The target is the transcription factor Pcc1 from Hepatospora eriocheir.

Target sequence: MIDVNIKIDCEKPELVAQAVEYDTRDGIVFNTEENKLSLSFTCENISTLKKVVHSTGNLIDVSMKTIKRFK

Starting binder sequence: SEKIEEVAERIIEEAEEAIGEKDPDALEALKLIKLELTKDDGKLSITLSFDLEKLKKDNAAESFIKVIDTVLDKIEKLI

Backbone model:
Amino acid sequence: MIDVNIKIDCEKPELVAQAVEYDTRDGIVFNTEENKLSLSFTCENISTLKKVVHSTGNLIDVSMKTIKRFK
Amino acid sequence: SEKIEEVAERIIEEAEEAIGEKDPDALEALKLIKLELTKDDGKLSITLSFDLEKLKKDNAAESFIKVIDTVLDKIEKLI
């Protein structure tokens, strides 16, 4: 059992969180502050963590690029 | 027991070597990541903090994803 906290300084974190939260599994806690997005969850092993990072990271990347284009 | 701060620094160094000169964007992103590892009562906690706004590239998130994956590979080998 691994506790994971990912903290990201970014623009419009609430929009990024909405996009990522929609397409992610249950159990991820999202917290937003001005220019900061935090993800907290637990997982069984590093392999599962890597899968979560890949999926959430791809969604974050797409969300940030979309926000830049359409402000 | 083991000093977690020193382990985190070693992991960052190993990730830097694994990324190497082939991906300069990922190396720049790695310098903007903070890794904290704690082990308490047999539980491992991993905190990754990174500043996407300081990375001056359109693919900043992609670079951070690659760096995180590399860092996690090194952590996996330790446990």

All structures and binding outcomes here are computed rather than measured, so any of them may be mistaken.

## Variant 1

What does E62S, in the binder's third helix, do to the starting design?

Result: Predicted binding is about the same. Binder E62 lies close to target D61, another negative charge, and serine replaces that pairing with a hydrogen bond to D61. The exchange looks favorable but brings no clear benefit, so the starting design remains the running best.

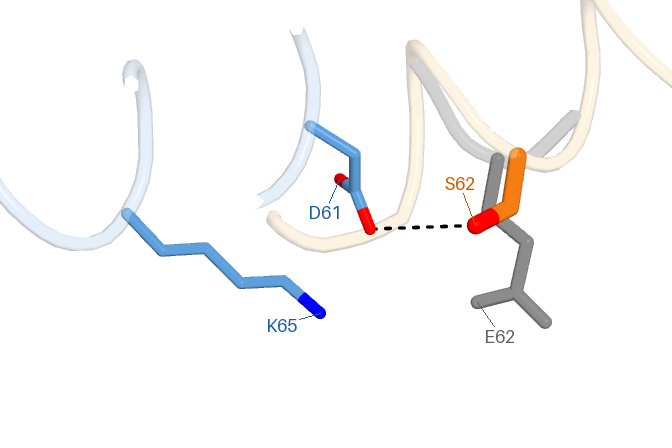
E62S is shown with the old side chain in gray, the new one in orange, and target D61 and K65 in blue. Throughout, dashed lines are the polar contacts of just the one model drawn; the text goes by what most predictions agree on, which may be fewer bonds.

## Variant 2

How does the binder fare with L52M+D73E, in the loop after its second strand and in its third helix, respectively?

Result: There is no clear predicted gain or loss. Methionine, like leucine, rests against target I8 and M64 and keeps the backbone hydrogen bond to target D9. Binder E73 preserves the salt bridge that aspartate makes with target K50. Both substitutions conserve the existing chemistry, and neither is kept.

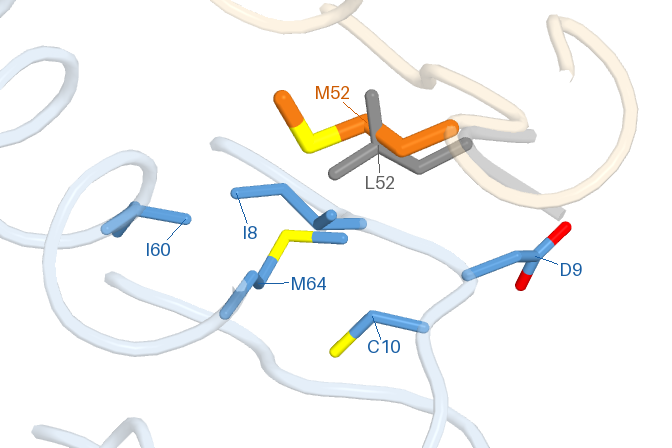
L52M is shown with target I8, D9, C10, I60 and M64.

## Variant 3

What is the effect of S63A, which removes a hydroxyl group from the binder's third helix?

Result: Predicted binding is essentially unchanged. Neither serine nor alanine makes a lasting contact with the target, which probably explains why the hydroxyl matters so little. The running best keeps S63.

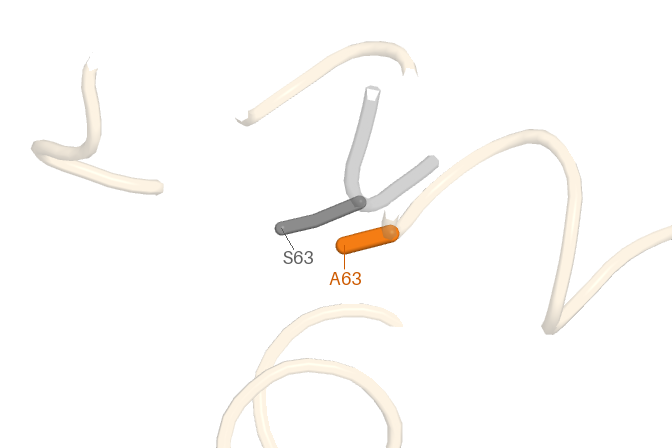
S63A is shown, with no target residue near enough to draw.

## Variant 4

What happens with E62A, which puts a small nonpolar side chain in the binder's third helix?

Result: The variant is level with the running best in predicted binding. Alanine removes the negative charge beside target D61 and forms no steady contact of its own. Together with E62S, this suggests that the apparent repulsion costs little overall. Binder E62 stays.

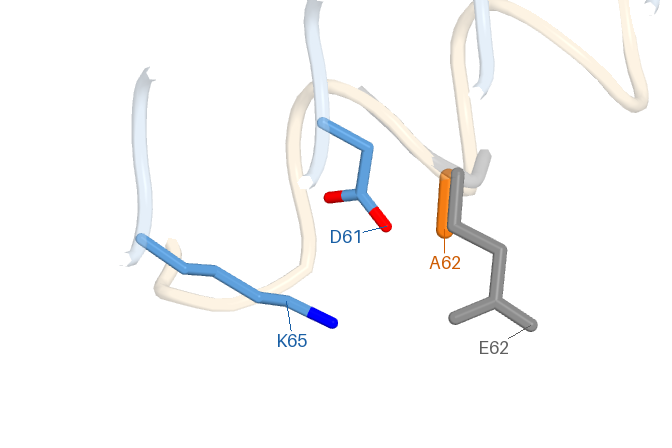
E62A appears beside target D61 and K65.

## Variant 5

How does L44E+E53R, which adds a charge to the binder's second strand and reverses one in the following loop, compare with the running best?

Result: Predicted binding hardly moves. Binder position 44 keeps its hydrogen bond to target D3, a bond between backbones that needs no particular side chain. Binder E53 touches target C10 and E11 and hydrogen bonds to the backbone of E11, while lying near that residue's negative charge. Arginine loses both the bond and the like-charge pairing, and lies against target D9 and C10. These effects may cancel, and the pair is not adopted.

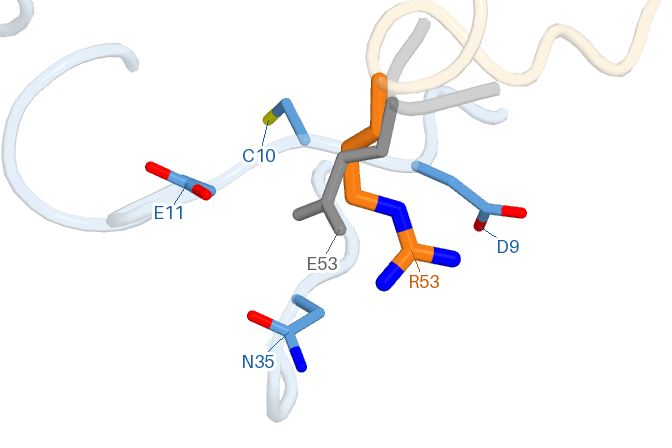
E53R is shown with target D9, C10, E11 and N35.

## Variant 6

What follows from L48D+F50L, both in the binder's second strand?

Result: The predicted loss is large. In the running best, binder L48 makes backbone hydrogen bonds with target N5 and K7, and binder F50 with target K7 and D9, pairing the two proteins strand to strand. The F50 ring also meets target I6 and I8.

The variant cannot be placed reliably on the target, so its contacts are unknown. Aspartate is charged and poorly suited to strands, and leucine fills less space than phenylalanine. Either could disturb the pairing or the binder's fold, but their effects cannot be separated. Both are discarded.

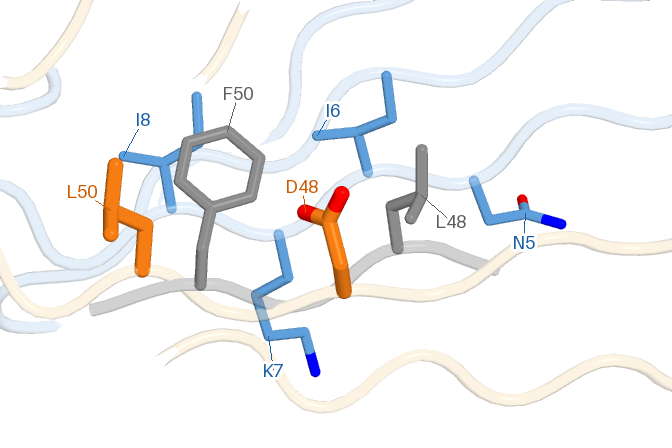
L48D+F50L is shown with target N5, I6, K7 and I8.

## Variant 7

What does I68M, in the middle of the binder's third helix, do?

Result: Predicted binding is improved. Both side chains touch target V53, and the differences appear elsewhere. Binder F64 gains contact with target G57, and binder E53 with target D9. Binder F50 and L52 lose their respective contacts with target I6 and M64, and E53 gives up its hydrogen bond to the backbone of target E11.

Flexible, unbranched methionine may let the helix settle more comfortably, although this mixed exchange of contacts does not establish a cause. I68M is carried forward in the new running best.

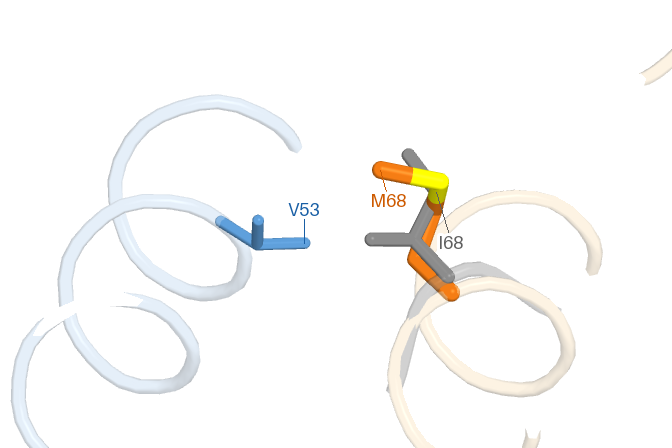
I68M appears next to target V53.

## Variant 8

How does the design respond to I46Y in the binder's second strand?

Result: Predicted binding is sharply reduced. Binder I46 nestles against target I2 and makes backbone hydrogen bonds with target D3 and N5. With tyrosine, no dependable bound arrangement emerges. A plausible reading is that the larger ring and its polar hydroxyl do not fit a space suited to isoleucine, upsetting the strand pairing. The running best keeps I46.

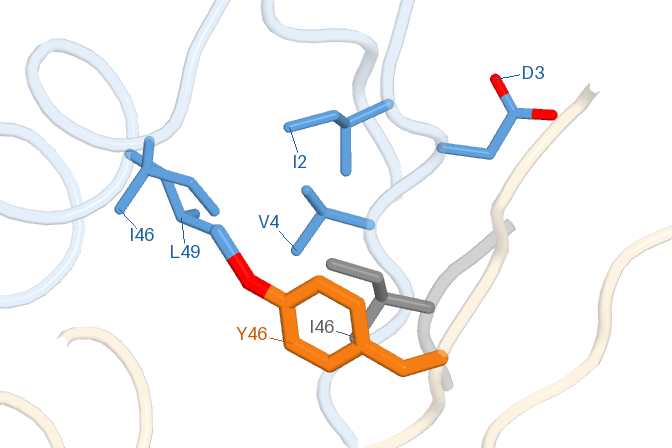
Binder I46Y is shown with target I2, D3, V4, I46 and L49.

## Variant 9

What comes of E53N+A60P, in the binder's loop and at the start of its third helix?

Result: The pair leaves predicted binding much as it is. Binder E53 now has a backbone hydrogen bond with target D9 and touches target D9, C10 and N35. Asparagine retains the C10 contact and bonds to the backbone of target E11.

Proline reaches target M64, whereas alanine has no steady partner. Binder N59 also gains a hydrogen bond to target D61, and binder F64 meets target I60. These new contacts bring no net advantage, and neither substitution is kept.

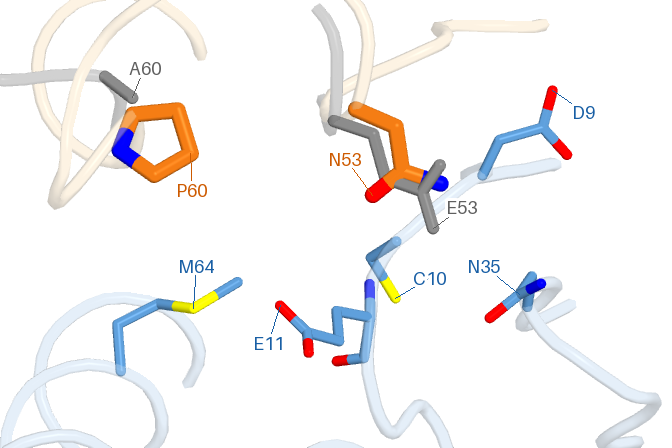
E53N+A60P is shown with target D9, C10, E11, N35 and M64.

## Variant 10

What is the outcome of L52T in the binder's loop together with D69E in its third helix?

Result: L52T+D69E gives a predicted loss. Binder L52 lies against target I8 and I60. Threonine keeps I8 and adds a hydrogen bond to the backbone of target D9, but no longer reaches I60. Neighboring binder E53 loses its backbone bond and packing with D9, while binder T47 gains contact with target K7. At binder position 69, both acids hydrogen bond to target H54.

A smaller, more polar residue at 52 may anchor the loop less well, though D69E could contribute too. The pair is dropped.

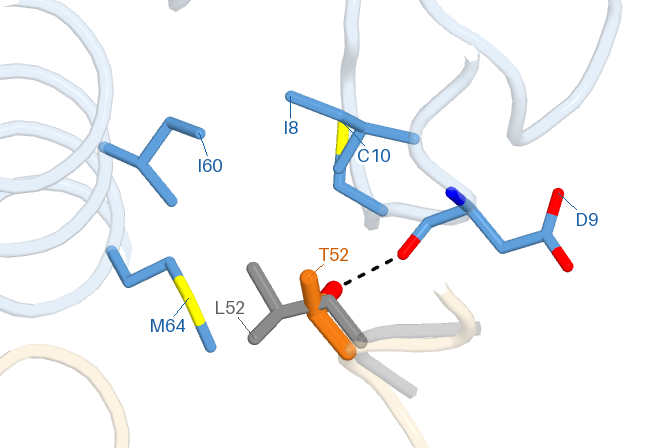
L52T appears with target I8, D9, C10, I60 and M64.

## Variant 11

What happens when F64M replaces an aromatic ring in the binder's third helix?

Result: This is a predicted gain. Phenylalanine touches target I8, V53 and G57, while methionine retains only I8. Elsewhere, binder L52 regains contact with target M64, and binder E62 comes near the like charge of target D61.

The contacts alone do not explain the improvement. A flexible side chain may fit between the target's strand and helix with less strain than a rigid ring. F64M joins I68M in the running best.

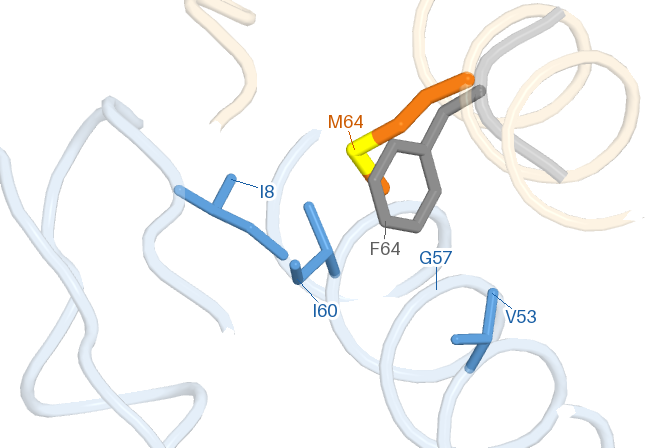
F64M is shown with target I8, V53, G57 and I60.

## Variant 12

How does A61G, early in the binder's third helix, affect the design?

Result: Predicted binding is reduced. Alanine sits against target D61. With glycine, the backbones of binder residues 60, 61 and 62 hydrogen bond to D61 instead. Binder I65 loses contact with target N58, and binder L52 shifts from target M64 to I60.

Glycine lacks a methyl group for packing and tends to destabilize helices, costs that may outweigh the new bonds. The running best retains A61.

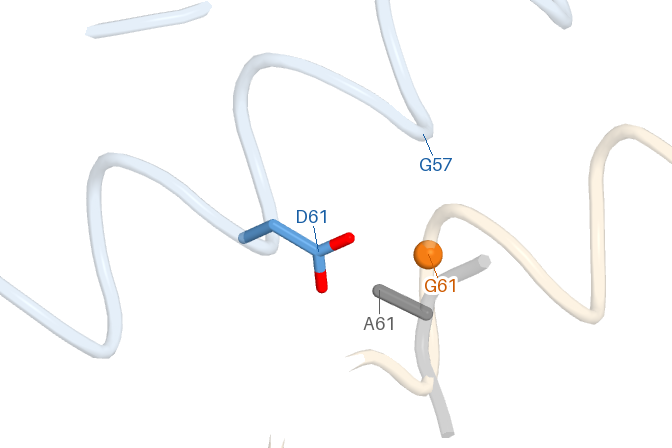
A61G appears beside target G57 and D61.

## Variant 13

What does N59S do in the loop leading into the binder's third helix?

Result: No real change in binding is predicted. In this background neither asparagine nor serine engages the target steadily, so exchanging one small polar residue for another probably alters little. The substitution is not carried forward.

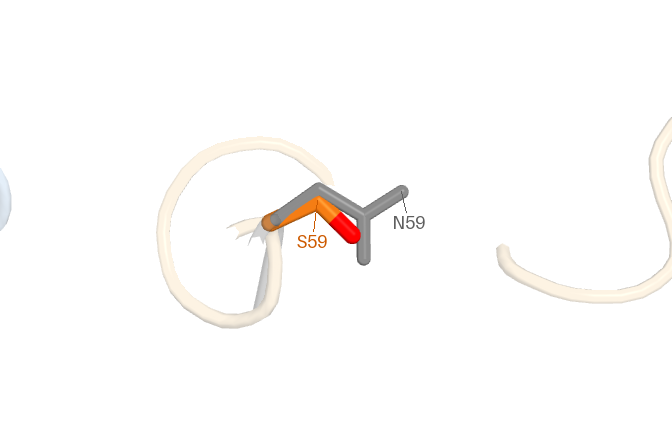
N59S is shown, with no target residue close enough to include.

## Variant 14

How does the binder fare with I79Q at its C terminus?

Result: Predicted binding holds steady. Isoleucine touches target I46, while glutamine has no persistent partner. Meanwhile, binder E76 gains a salt bridge with target K50. The terminal hydrophobic contact may be dispensable, or the salt bridge may offset its loss. The running best stays as it is.

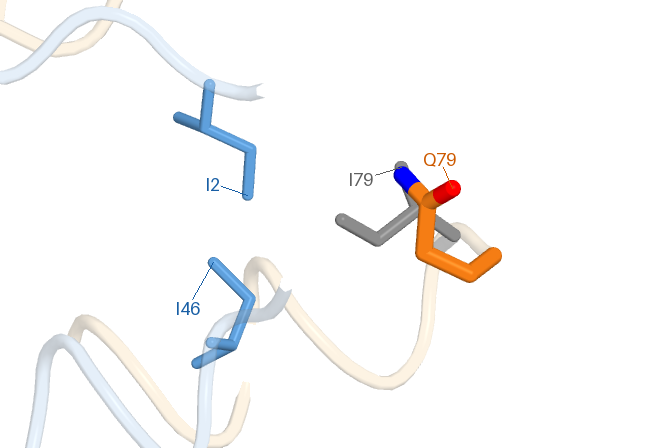
I79Q is shown with target I2 and I46.

## Variant 15

What is the effect of S45H in the binder's second strand?

Result: The substitution is neutral for predicted binding. Serine only grazes target D3, whereas histidine lies against it and forms a hydrogen bond. Such polar contacts compete with water, which may be why the closer engagement adds so little. Binder S45 is retained.

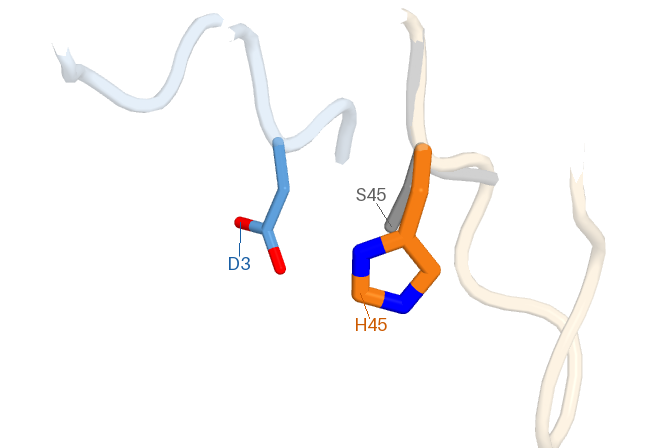
S45H appears next to target D3.

## Variant 16

What follows from K43R+I79Q, in the binder's second strand and at its C terminus?

Result: Predicted binding is comparable to that of the running best. Arginine keeps lysine's contact with target D3 and adds a salt bridge to it. Binder Q79 only brushes target I2 and I46, in place of isoleucine's firmer contact with I46, and binder E76 again pairs with target K50. Since I79Q alone is also neutral, arginine seems to add little. The pair is not adopted.

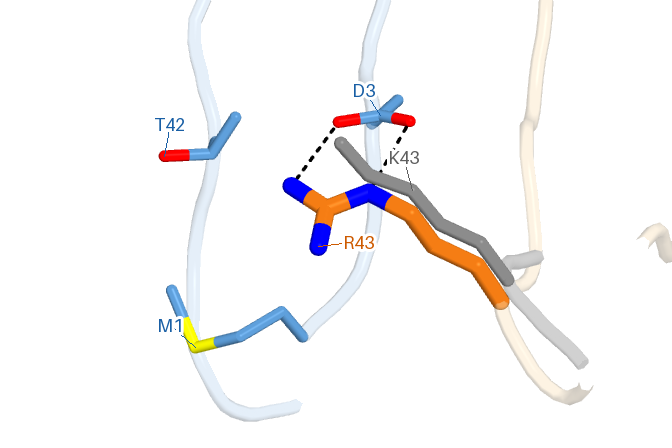
K43R is shown with target M1, D3 and T42.

## Variant 17

What does the loop substitution L52M do by itself, now that the binder carries F64M+I68M?

Result: Predicted binding is effectively unchanged. Methionine preserves leucine's contacts with target I8 and M64 and the backbone bond to target D9, and also reaches target I60. As in variant 2, this hydrophobic patch appears to accept either side chain. The running best keeps L52.

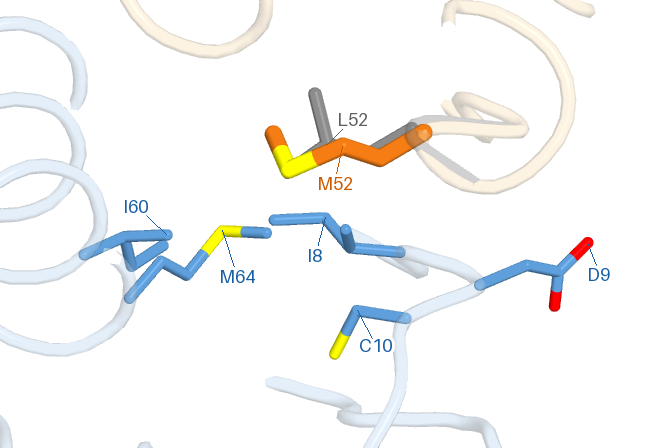
L52M appears among target I8, D9, C10, I60 and M64.

## Variant 18

How does L72Y, in the later part of the binder's third helix, compare with the running best?

Result: A loss of binding is predicted. Leucine sits against target L49 and K50, and tyrosine keeps both while extending to target I46. Binder M64 loses its contact with target I8, although binder F50 gains one with target I6 and binder N59 hydrogen bonds to target K65.

These distant changes suggest that the bulky ring shifts how the helix sits, at a cost the added contacts do not repay. L72Y is discarded.

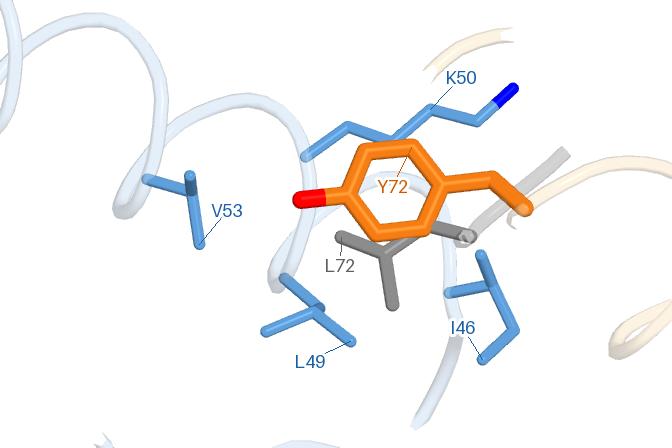
L72Y is shown with target I46, L49, K50 and V53.

## Variant 19

What comes of D69L+I79Q, in the binder's third helix and at its C terminus?

Result: The pair improves predicted binding. Binder D69 has a salt bridge with target K50 and a hydrogen bond to target H54. Leucine gives up both and lies against target K50 and V53. Binder L72 also gains contact with V53, binder E76 forms a salt bridge with K50, and binder Q79 only skims target I46.

I79Q alone is neutral on this same running best, so D69L is the likely source of the gain. Leucine probably suits the nonpolar surface formed by valine and the hydrocarbon stem of lysine, while other binder acids meet the lysine's charge. Both substitutions are carried forward.

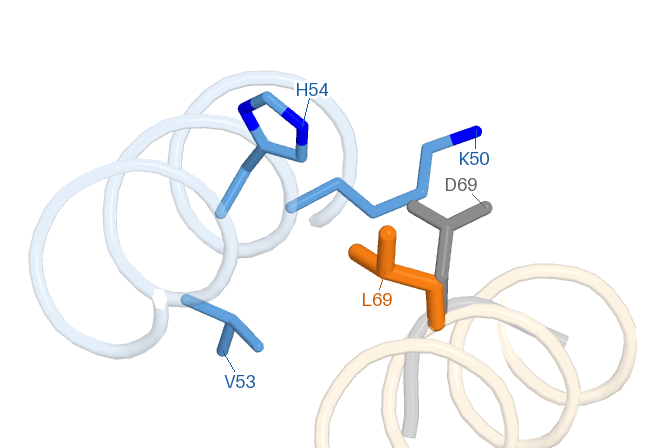
D69L is shown with target K50, V53 and H54.

## The best design

The best design overall is F64M+I68M+D69L+I79Q. It shows a large predicted gain over the starting design, and its interface is modelled with confidence.

Final binder sequence: SEKIEEVAERIIEEAEEAIGEKDPDALEALKLIKLELTKDDGKLSITLSFDLEKLKKDNAAESMIKVMLTVLDKIEKLQ

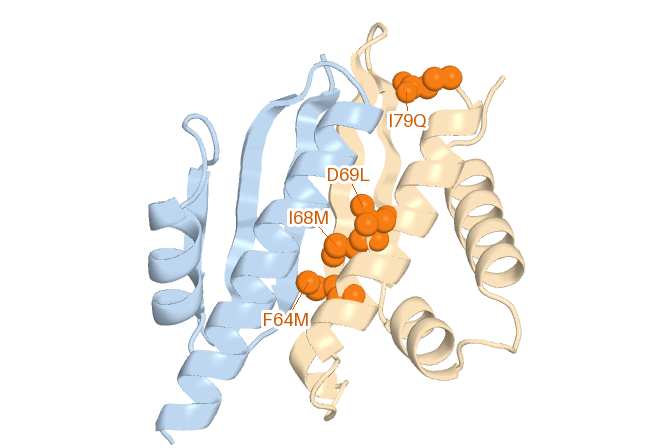
The whole final complex is shown with the target in pale blue, the binder in pale orange, and the side chains that differ from the start as orange spheres.

## What this target wants from a binder

The predictions favor a binder strand whose backbone, at positions 44, 46, 48 and 50, pairs with target D3, N5, K7 and D9. Binder I46, L48 and F50 are best preserved, since I46Y and L48D+F50L give the largest predicted losses. In the following loop, position 52 suits leucine or methionine against target I8 and the nearby I60 or M64. Threonine there is suspect, although it is tested only with D69E.

Along the binder's third helix, the predictions favor nonpolar side chains without rings: methionine at 64 against target I8, methionine at 68 against target V53, and leucines at 69 and 72 over the patch formed by target L49, K50 and V53. Phenylalanine at 64, tyrosine at 72 and an acid at 69 appear less suitable, and alanine is preferred to glycine at 61. Beside this patch, binder D73 and E76 complement the charge of target K50.

The substitutions tried at binder positions 43, 44, 45, 53, 59, 60, 62, 63 and 79 appear to matter little, even when they add a hydrogen bond or salt bridge. The predictions favor intact strand pairing and well-fitted hydrophobic side chains over extra bulk or additional polar contacts at the margins.